Substitutions in a minibinder against N-acetylmuramoyl-L-alanine amidase LytC

Target, LytC (possibly a single domain of it): MKVFLNPGHAPNGNPDPGAVNGETGLRECDVALAVGESAESYLNAAGVETELLQSDSLYDICEAANSSDADIFVSIHCNAAEAEEANGTETWACAGSYRGSVLASCIQSQLVDALDITDRGVKIATPGVNGLYVLTNTDMPAVLVELAFITNPGDEEILANAQDAMARAVARGVTDYEQLILGGK

Starting binder: MYFLIIDGKEYKASVIPNGDSYRAFDGNRYVTIAKPLDDGTFEVTLPDIVQLEDHTEIEPESVRLEER

Predicted structure:
């Protein structure tokens, strides 16, 4: 199996670091890249082939994924909100993608189990309503992971200090998905 | 290159073809659907509410799409 990993936003935050915690300076792009690269290492150690791209161009990301022979696409992000109380982990899949929904459930379950974090559940992005670009424009089962809220003090501490646990959870969710799909025939 | 103009403010836009139209996005966030017209402009559906990439939520009074 081959996985295309997309750490969100731009390399080195140029021009887009994503969300930034105003008190600590933690940047979404740095967390996403660290978790993505660590997840890649765990997946490769488990015999799963990977390709990883962080880019400011969502078009280039989707074009690379669609040309890569990847079986699944996983985008990695941090959430944010004006209300600092918002917290938890959620994983998005595209409406009409059964395999995308199974993949999202596998990753979400592993993140909740690993982090003792609020389970916001699997969310569905519907093209033309609440669509997400990278889920709409990729040709394989695809998910977008919102690891935790970078604007919440408790979640920010997890994003800063538990990146290895998050990466292992993402990798385990992918391998759980592989076993379900191969077992389901 | 595409730009969304929402209540007079410009946002760099990404588009995905959808039939004779384009889905237009602010970053990852879907904003509207736009149909290219023969004169090079776009007929744009005004959404009731939009969540933008910066996590703000607005009820726009005007939306346009421009190719530049």
């Amino acid at each position: 199996m081959k996985v295309f990993l997309n750490p969100g936003h731009a390399p080195n935050g140029n021009p887009d670091p994503g969300a930034v915690n105003g008190e600590t300076g933690l940047r979404e792009c740095d967390v996403a890249l660290a978790v993505g690269e660590s997840a890649e290492s765990y997946l490769n150690a488990a015999g799963v082939e990977t390709e990883l791209l962080q880019s400011d161009s969502l078009y280039d990301i989707c074009e690379a994924a669609n040309s890569s022979d990847a079986d699944i696409f996983v985008s990695i992000h941090c959430n944010a909100a004006e209300a600092e109380e918002a917290n938890g982990t959620e994983t998005w899949a595209c409406a009409g993608s059964y395999r995308g929904s199974v993949l999202a459930s596998c990753i979400q379950s592993q993140l909740v189990d690993a982090l003792d974090i609020t389970d916001r559940g699997v969310k569905i992005a519907t093209p033309g309503v609440n669509g997400l670009y990278v889920l709409t424009n990729t040709d394989m089962p695809a998910v977008l992971v919102e690891l935790a809220f970078i604007t919440n003090p408790g979640d920010e501490e997890i994003l800063a200090n538990a990146q290895d646990a998050m990466a292992r959870a993402v990798a385990r969710g992918v391998t759980d998905y592989e076993q379900l799909i191969l077992g389901g025939k | 290159m595409y730009f969304l103009i929402i209540d007079g403010k410009e946002y760099k836009a990404s588009v995905i073809p959808n039939g004779d139209s384009y889905r237009a996005f602010d970053g990852n966030r879907y904003v509207t659907i736009a149909k290219p017209l023969d004169d090079g402009t776009f007929e744009v559906t005004l959404p009731d509410i939009v969540q933008l990439e910066d996590h703000t939520e607005i009820e726009p009074e005007s939306v346009r799409l421009e190719e530049r």

All structures and outcomes here are computed predictions, judged at the binding interface, and none has been measured.

1. The first mutant changes the binder's Gly27 to Ser, in a loop that only grazes the target's Leu58 and Tyr133. The predicted effect on binding, judged against the starting sequence, is a large reduction. The mutant has no reliable placement on the target. Glycine allows backbone angles that other residues find costly, so this loop may need its flexibility or small size.

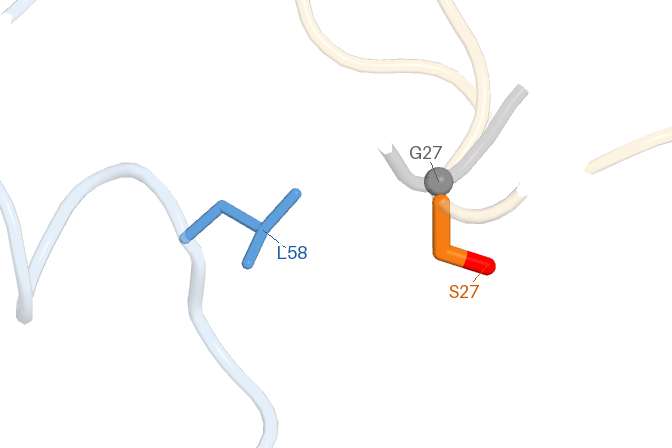
Gly27 to Ser near the target's Leu58, with the mutant overlaid on the parent's pose, the old side chain gray, the new one orange and target residues blue. Here and below, any dashes link polar atoms that lie close in one sampled model; the text counts only contacts that most of the models share.

2. Two binder loop residues change together, Leu46 to Val and Glu53 to Asp. Leu46 has no consistent target contact, and Glu53 just brushes the target's His9. With this pair, the binder is predicted to bind much less tightly than the parent sequence. Its position on the target becomes uncertain. The contacts don't explain this, and the mutant cannot separate the two substitutions.

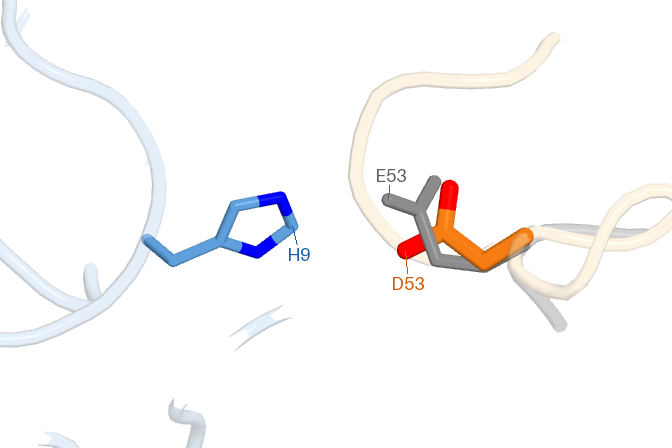
Glu53 to Asp beside the target's His9, with the mutant overlaid on the parent's pose.

3. Next is Ile16 to Val, at a binder strand position that rests against the target's Tyr133, Thr136 and Asn137. In the prediction, this mutant underperforms the parent sequence. Val16 still reaches Tyr133 and Asn137 but loses Thr136. Valine is one carbon shorter, so it probably covers this patch less completely.

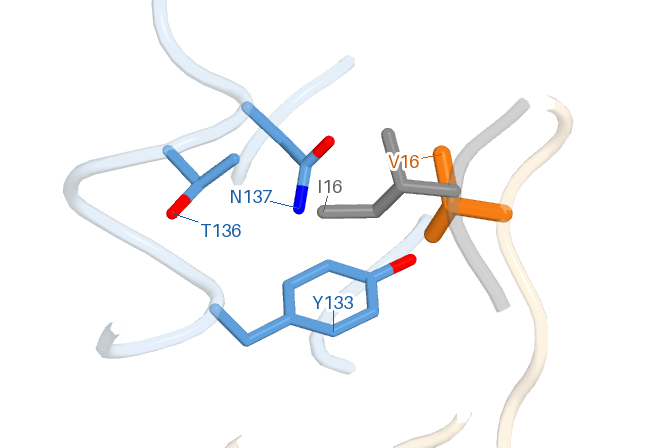
Ile16 to Val with the target's Tyr133, Thr136 and Asn137.

4. This mutant takes Leu65 to Phe, on a binder strand with no lasting target contact. The predicted call is that it enhances binding, and it becomes the parent sequence. Phe65 stays off the target too, but contacts appear elsewhere. The backbone of binder Val15 hydrogen bonds to target Tyr133, binder Arg29 settles against target Leu132, and binder His55 hydrogen bonds to target Asn79. The effect is presumably indirect, perhaps a small adjustment of the binder's sheet.

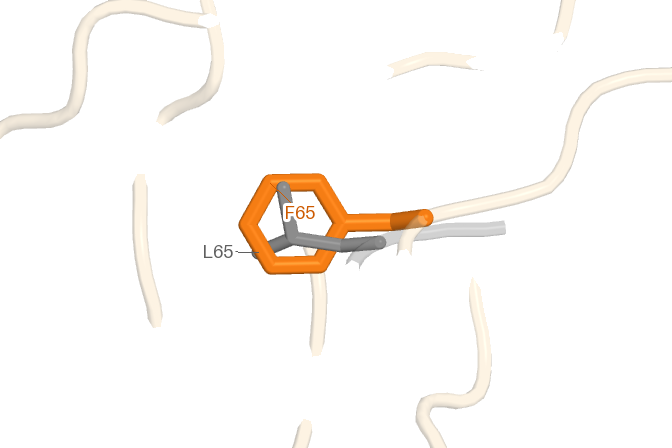
Leu65 to Phe, with no target residue close enough to draw.

5. Here the substitution is Arg29 to Lys. This binder strand residue lies against the target's Leu132 and forms a salt bridge with its Glu146. For the lysine mutant, predicted association is strongly disfavored relative to the parent sequence, and no dependable binding position emerges. Positive charge alone is evidently not enough. Arginine's shape or reach may matter in this parent.

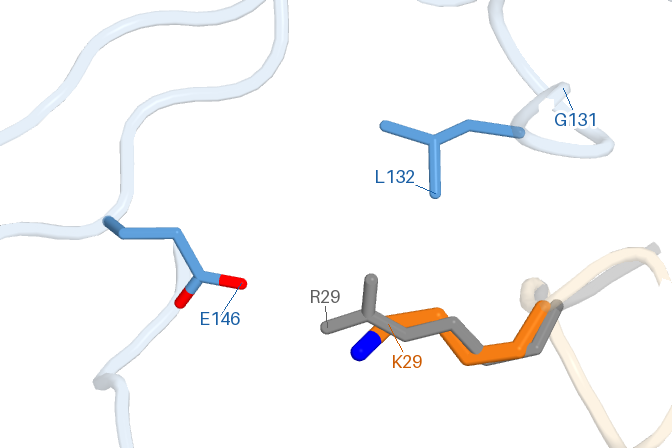
Arg29 to Lys with the target's Gly131, Leu132 and Glu146.

6. The binder now gets Val15 to Leu and Phe25 to Pro. Val15 hydrogen bonds through its backbone to the target's Tyr133, while Phe25 sits against both Tyr133 and Leu132. The computed effect on binding, relative to the parent sequence, is a large reduction, and the binder cannot be placed with confidence. Proline removes an aromatic ring and a backbone NH, which could hurt both the contact and the strand, though Leu15 may also be responsible.

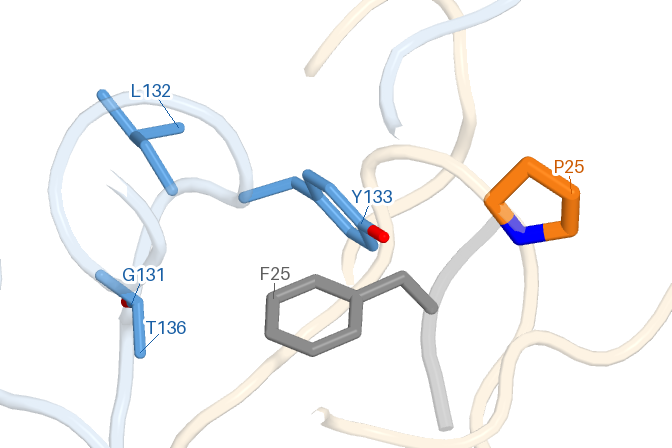
Phe25 to Pro with the target's Gly131, Leu132, Tyr133 and Thr136, the mutant overlaid on the parent's pose.

7. This mutant combines Phe25 to Asp with Arg29 to Met. Both original binder residues touch the target's Leu132, with Phe25 also meeting Tyr133 and Arg29 pairing with Glu146. With these substitutions, the binder is expected to bind far less tightly than the parent sequence. No convincing pose is found. A carboxylate is a plausible mismatch for the leucine and tyrosine surface, but neither substitution is isolated here.

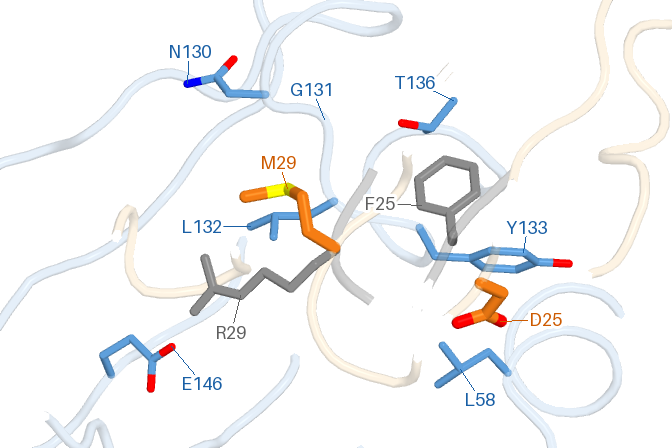
Phe25 to Asp and Arg29 to Met with the target's Leu58, Asn130, Gly131, Leu132, Tyr133, Thr136 and Glu146, the mutant overlaid on the parent's pose.

8. Val15 to Leu now comes alone, at the binder position whose backbone bonds to the target's Tyr133. As modelled, the mutant falls far short of the parent sequence and has no trustworthy placement. Leucine can make the same backbone bond, so the cause may be valine's better fit in a strand. This substitution is damaging by itself, so mutant 6 says little about Pro25.

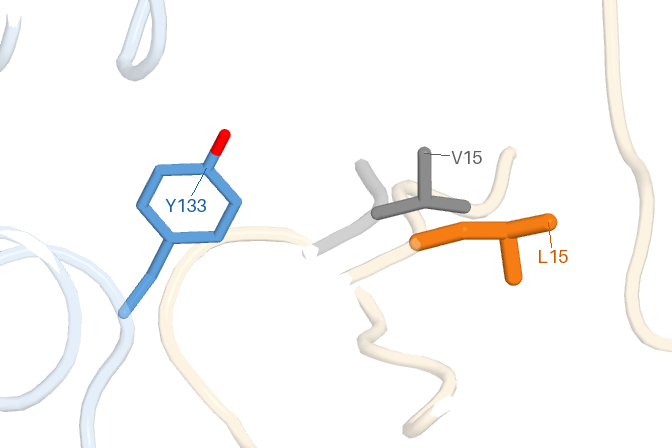
Val15 to Leu beside the target's Tyr133.

9. Val15 to Ala is paired with Glu53 to Gln. In the parent sequence, these binder residues supply the backbone bond to target Tyr133 and a faint contact with target His9, respectively. The prediction is sharply reduced binding, with the pose left unresolved. Alanine, like leucine, lacks valine's beta branch and favors strands less. That would fit mutant 8, although Gln53 could contribute.

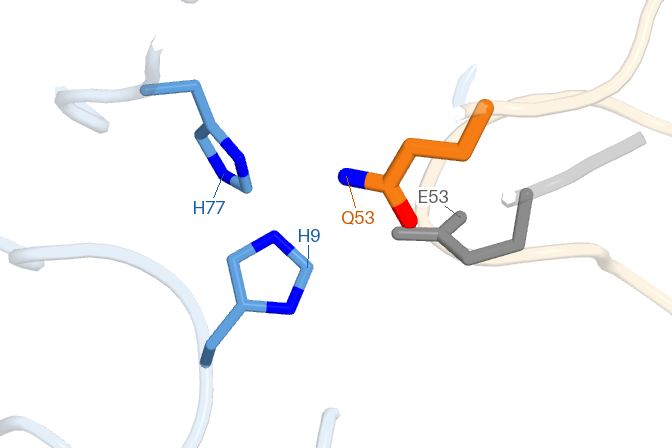
Glu53 to Gln near the target's His9 and His77, with the mutant overlaid on the parent's pose.

10. The next mutant has Arg29 to Val, replacing the binder side chain that contacts the target's Leu132 and Glu146. Its computed association is heavily disfavored relative to the parent sequence, and it finds no well-defined position. Valine suits a strand but is probably too short to stand in for arginine here.

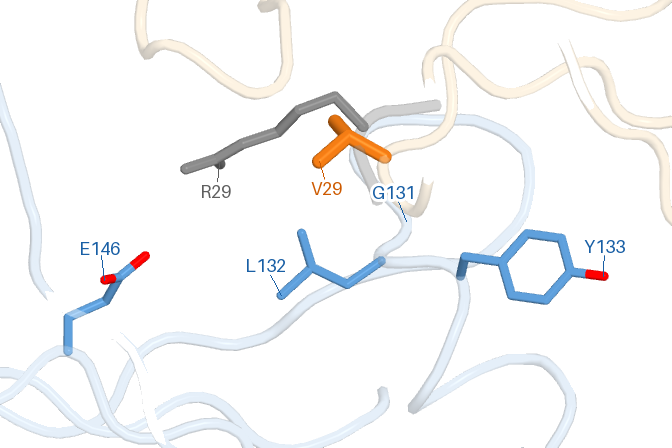
Arg29 to Val with the target's Gly131, Leu132, Tyr133 and Glu146, the mutant overlaid on the parent's pose.

11. Neighboring binder residues change together, Asn28 to Ser and Arg29 to Ser. Asn28, in a loop, nestles against the target's Leu58 and Val134. Its backbone bonds to the backbone of Tyr133, and its side chain bonds to the backbones of Tyr133 and Val134. Arg29 contacts the target's Leu132 and Glu146. The predicted effect, against the parent sequence, is a large reduction in binding. The binder adopts a different pose, where the Ser28 backbone bonds to target Ser101 and Ser29 skims target Ile124. Shortening both side chains likely leaves too little to hold the original site.

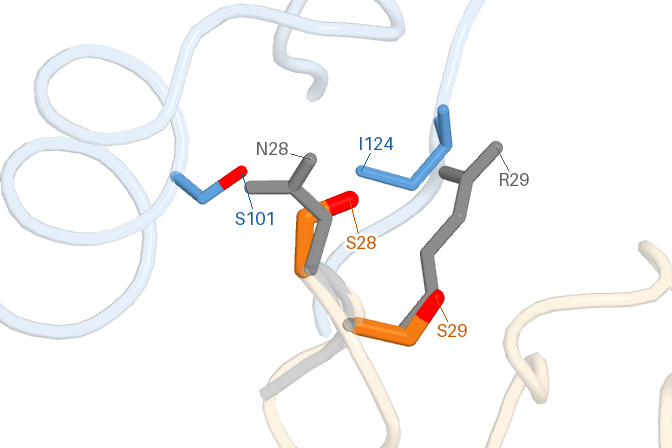
Asn28 to Ser and Arg29 to Ser with the target's Ser101 and Ile124, the parent overlaid on the mutant's pose.

12. This mutant carries Arg29 to Gln and Glu53 to His. Binder Arg29 engages the target's Leu132 and Glu146, and binder Glu53 lightly touches its His9. With both changed, the binder is predicted to bind much less tightly than the parent sequence, and its placement is unreliable. That resembles the other Arg29 replacements in this parent, but His53 may share the responsibility.

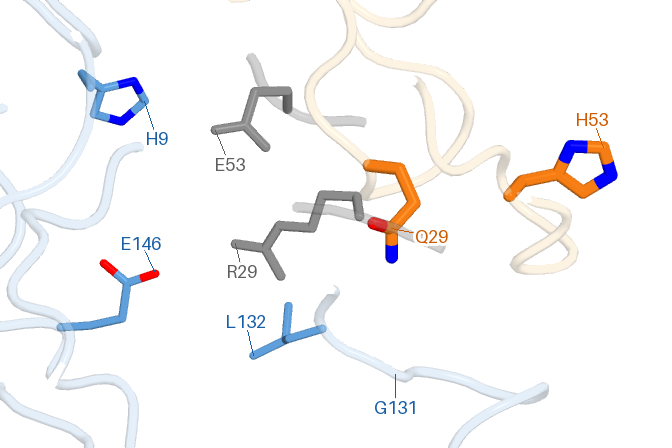
Arg29 to Gln and Glu53 to His with the target's His9, Gly131, Leu132 and Glu146.

13. Two binder strand residues change, Arg23 to Gln and Ile33 to Thr. Arg23 makes only glancing contact with the target's Pro127, Gly128 and Thr136, and Ile33 has no persistent contact. The mutant is computed to outperform the parent sequence and takes its place, keeping Phe65. Gln23 grazes the same residues and Thr33 stays clear, but binder Tyr30 gains a hydrogen bond to the backbone of target Gly128. That bond may account for the gain, which cannot be credited to either substitution alone.

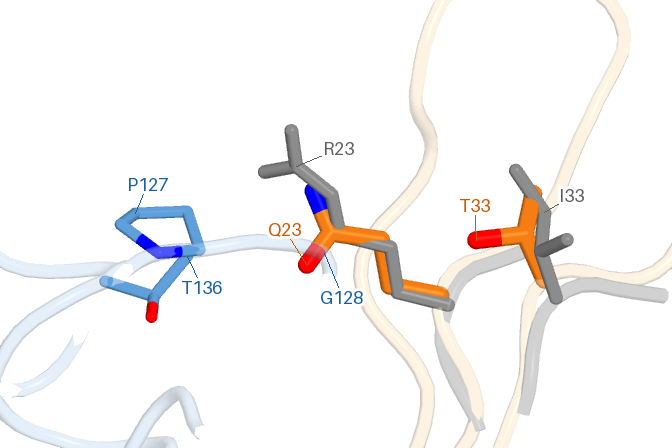
Arg23 to Gln and Ile33 to Thr, with the target's Pro127, Gly128 and Thr136.

14. Next is the binder's Asn28 to Met. The asparagine touches the target's Leu58 and Val134 and hydrogen bonds to the backbones of Tyr133 and Val134. The predicted call is essentially no change in binding, so the parent sequence stays. Met28 keeps the backbone-to-backbone bond with Tyr133 and loses the side-chain bonds, while lying against the target's Leu58, Leu132, Tyr133, Val134 and Leu144. Wider hydrophobic contact seems to offset the lost polar interactions.

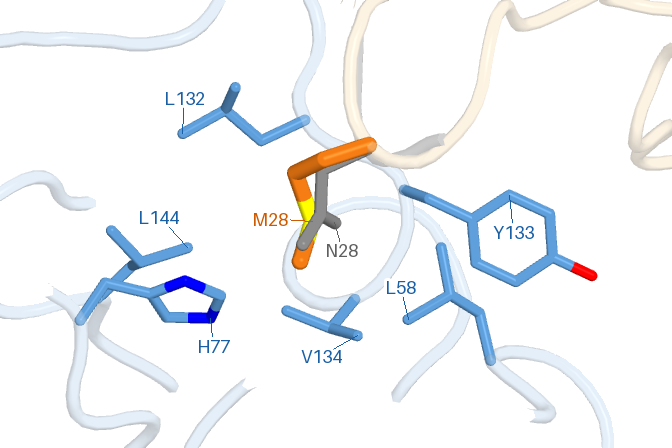
Asn28 to Met with the target's Leu58, His77, Leu132, Tyr133, Val134 and Leu144.

15. This mutant pairs Ser14 to Leu with Arg29 to Met. Binder Ser14 rests on the target's Tyr133. In the current parent sequence, Arg29 touches target Leu132 without the Glu146 salt bridge. Predicted association is on par with the parent, which is retained. Leu14 contacts both Tyr133 and Leu58 of the target, and Met29 keeps Leu132. Elsewhere, binder Val15 loses its bond to Tyr133 and binder His55 stops resting against target Asn79. Gains and losses may cancel. A long, uncharged side chain can apparently serve at position 29, at least alongside Leu14.

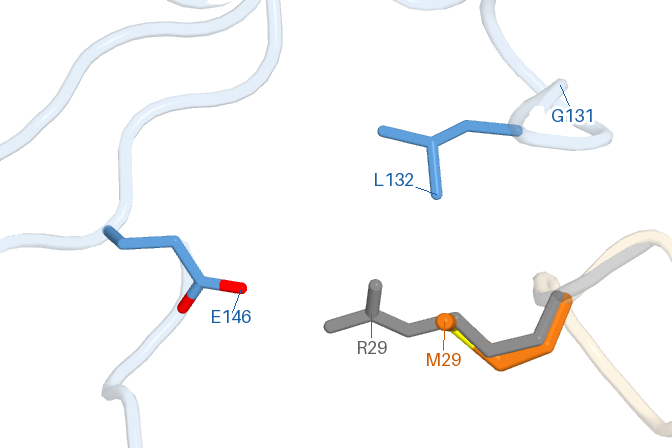
Arg29 to Met with the target's Gly131, Leu132 and Glu146.

16. Glu53 to Asp comes alone, at the binder loop position that brushes the target's His9. The computed effect on binding is about neutral, and the parent sequence stands. Asp53 lies near the like-charged target Asp16, with no evident net cost. This points toward Leu46 to Val as the trouble in mutant 2, though the parent has changed since then.

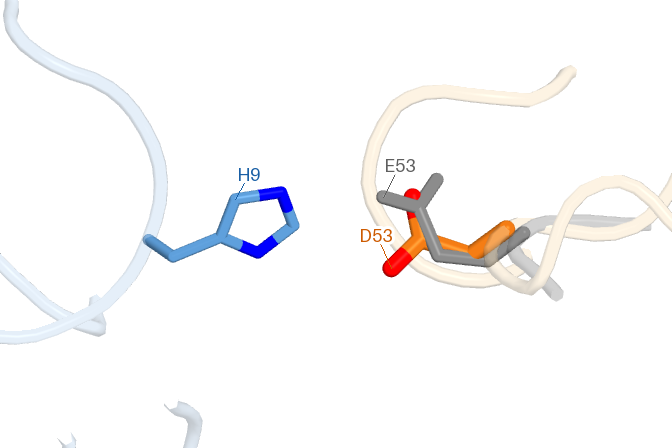
Glu53 to Asp beside the target's His9.

The best design overall is mutant 13, carrying Arg23 to Gln, Ile33 to Thr and Leu65 to Phe. It is predicted to bind far better than the starting binder, with a confidently modelled interface.

Final binder: MYFLIIDGKEYKASVIPNGDSYQAFDGNRYVTTAKPLDDGTFEVTLPDIVQLEDHTEIEPESVRFEER

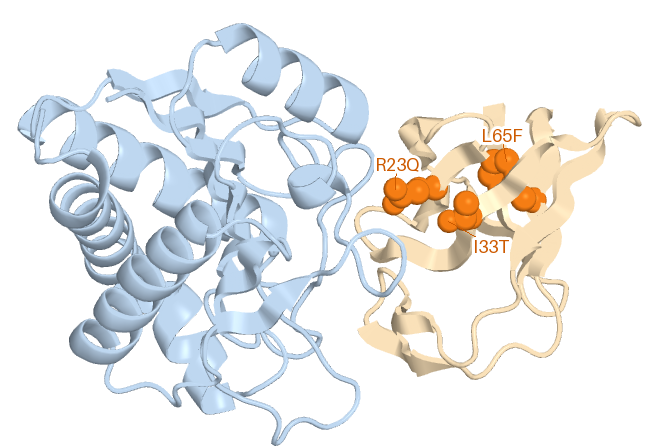
The final complex, with the target pale blue, the binder pale orange and the side chains that differ from the start shown as orange spheres.

The predictions favor a binder that wraps the target's Tyr133 and its neighbors in nonpolar contacts and hydrogen bonds to the nearby backbone. Binder Ser14, Ile16 and Phe25 surround Tyr133, with isoleucine preferred over valine at 16 and the Phe25 ring also covering target Leu132. Position 28 accepts either asparagine for hydrogen bonding or methionine for hydrophobic contact around target Leu58 and Val134. Position 29 seems to need a long side chain against Leu132, with arginine the safest choice, although the final model has no Glu146 salt bridge. Binder Tyr30 bonds to the backbones of target Gly128 and Gly131, and binder His55 engages target Asn79 and Ala80; neither was varied.

The predictions also favor keeping the binder's Gly27 and Val15, and they argue against lysine or valine at 29 and serines at both 28 and 29. Proline or aspartate at 25 and valine at 46 are suspect, but appear only in double mutants. Both predicted gains come from positions with little or no target contact, so the residues that support the binding face deserve attention too.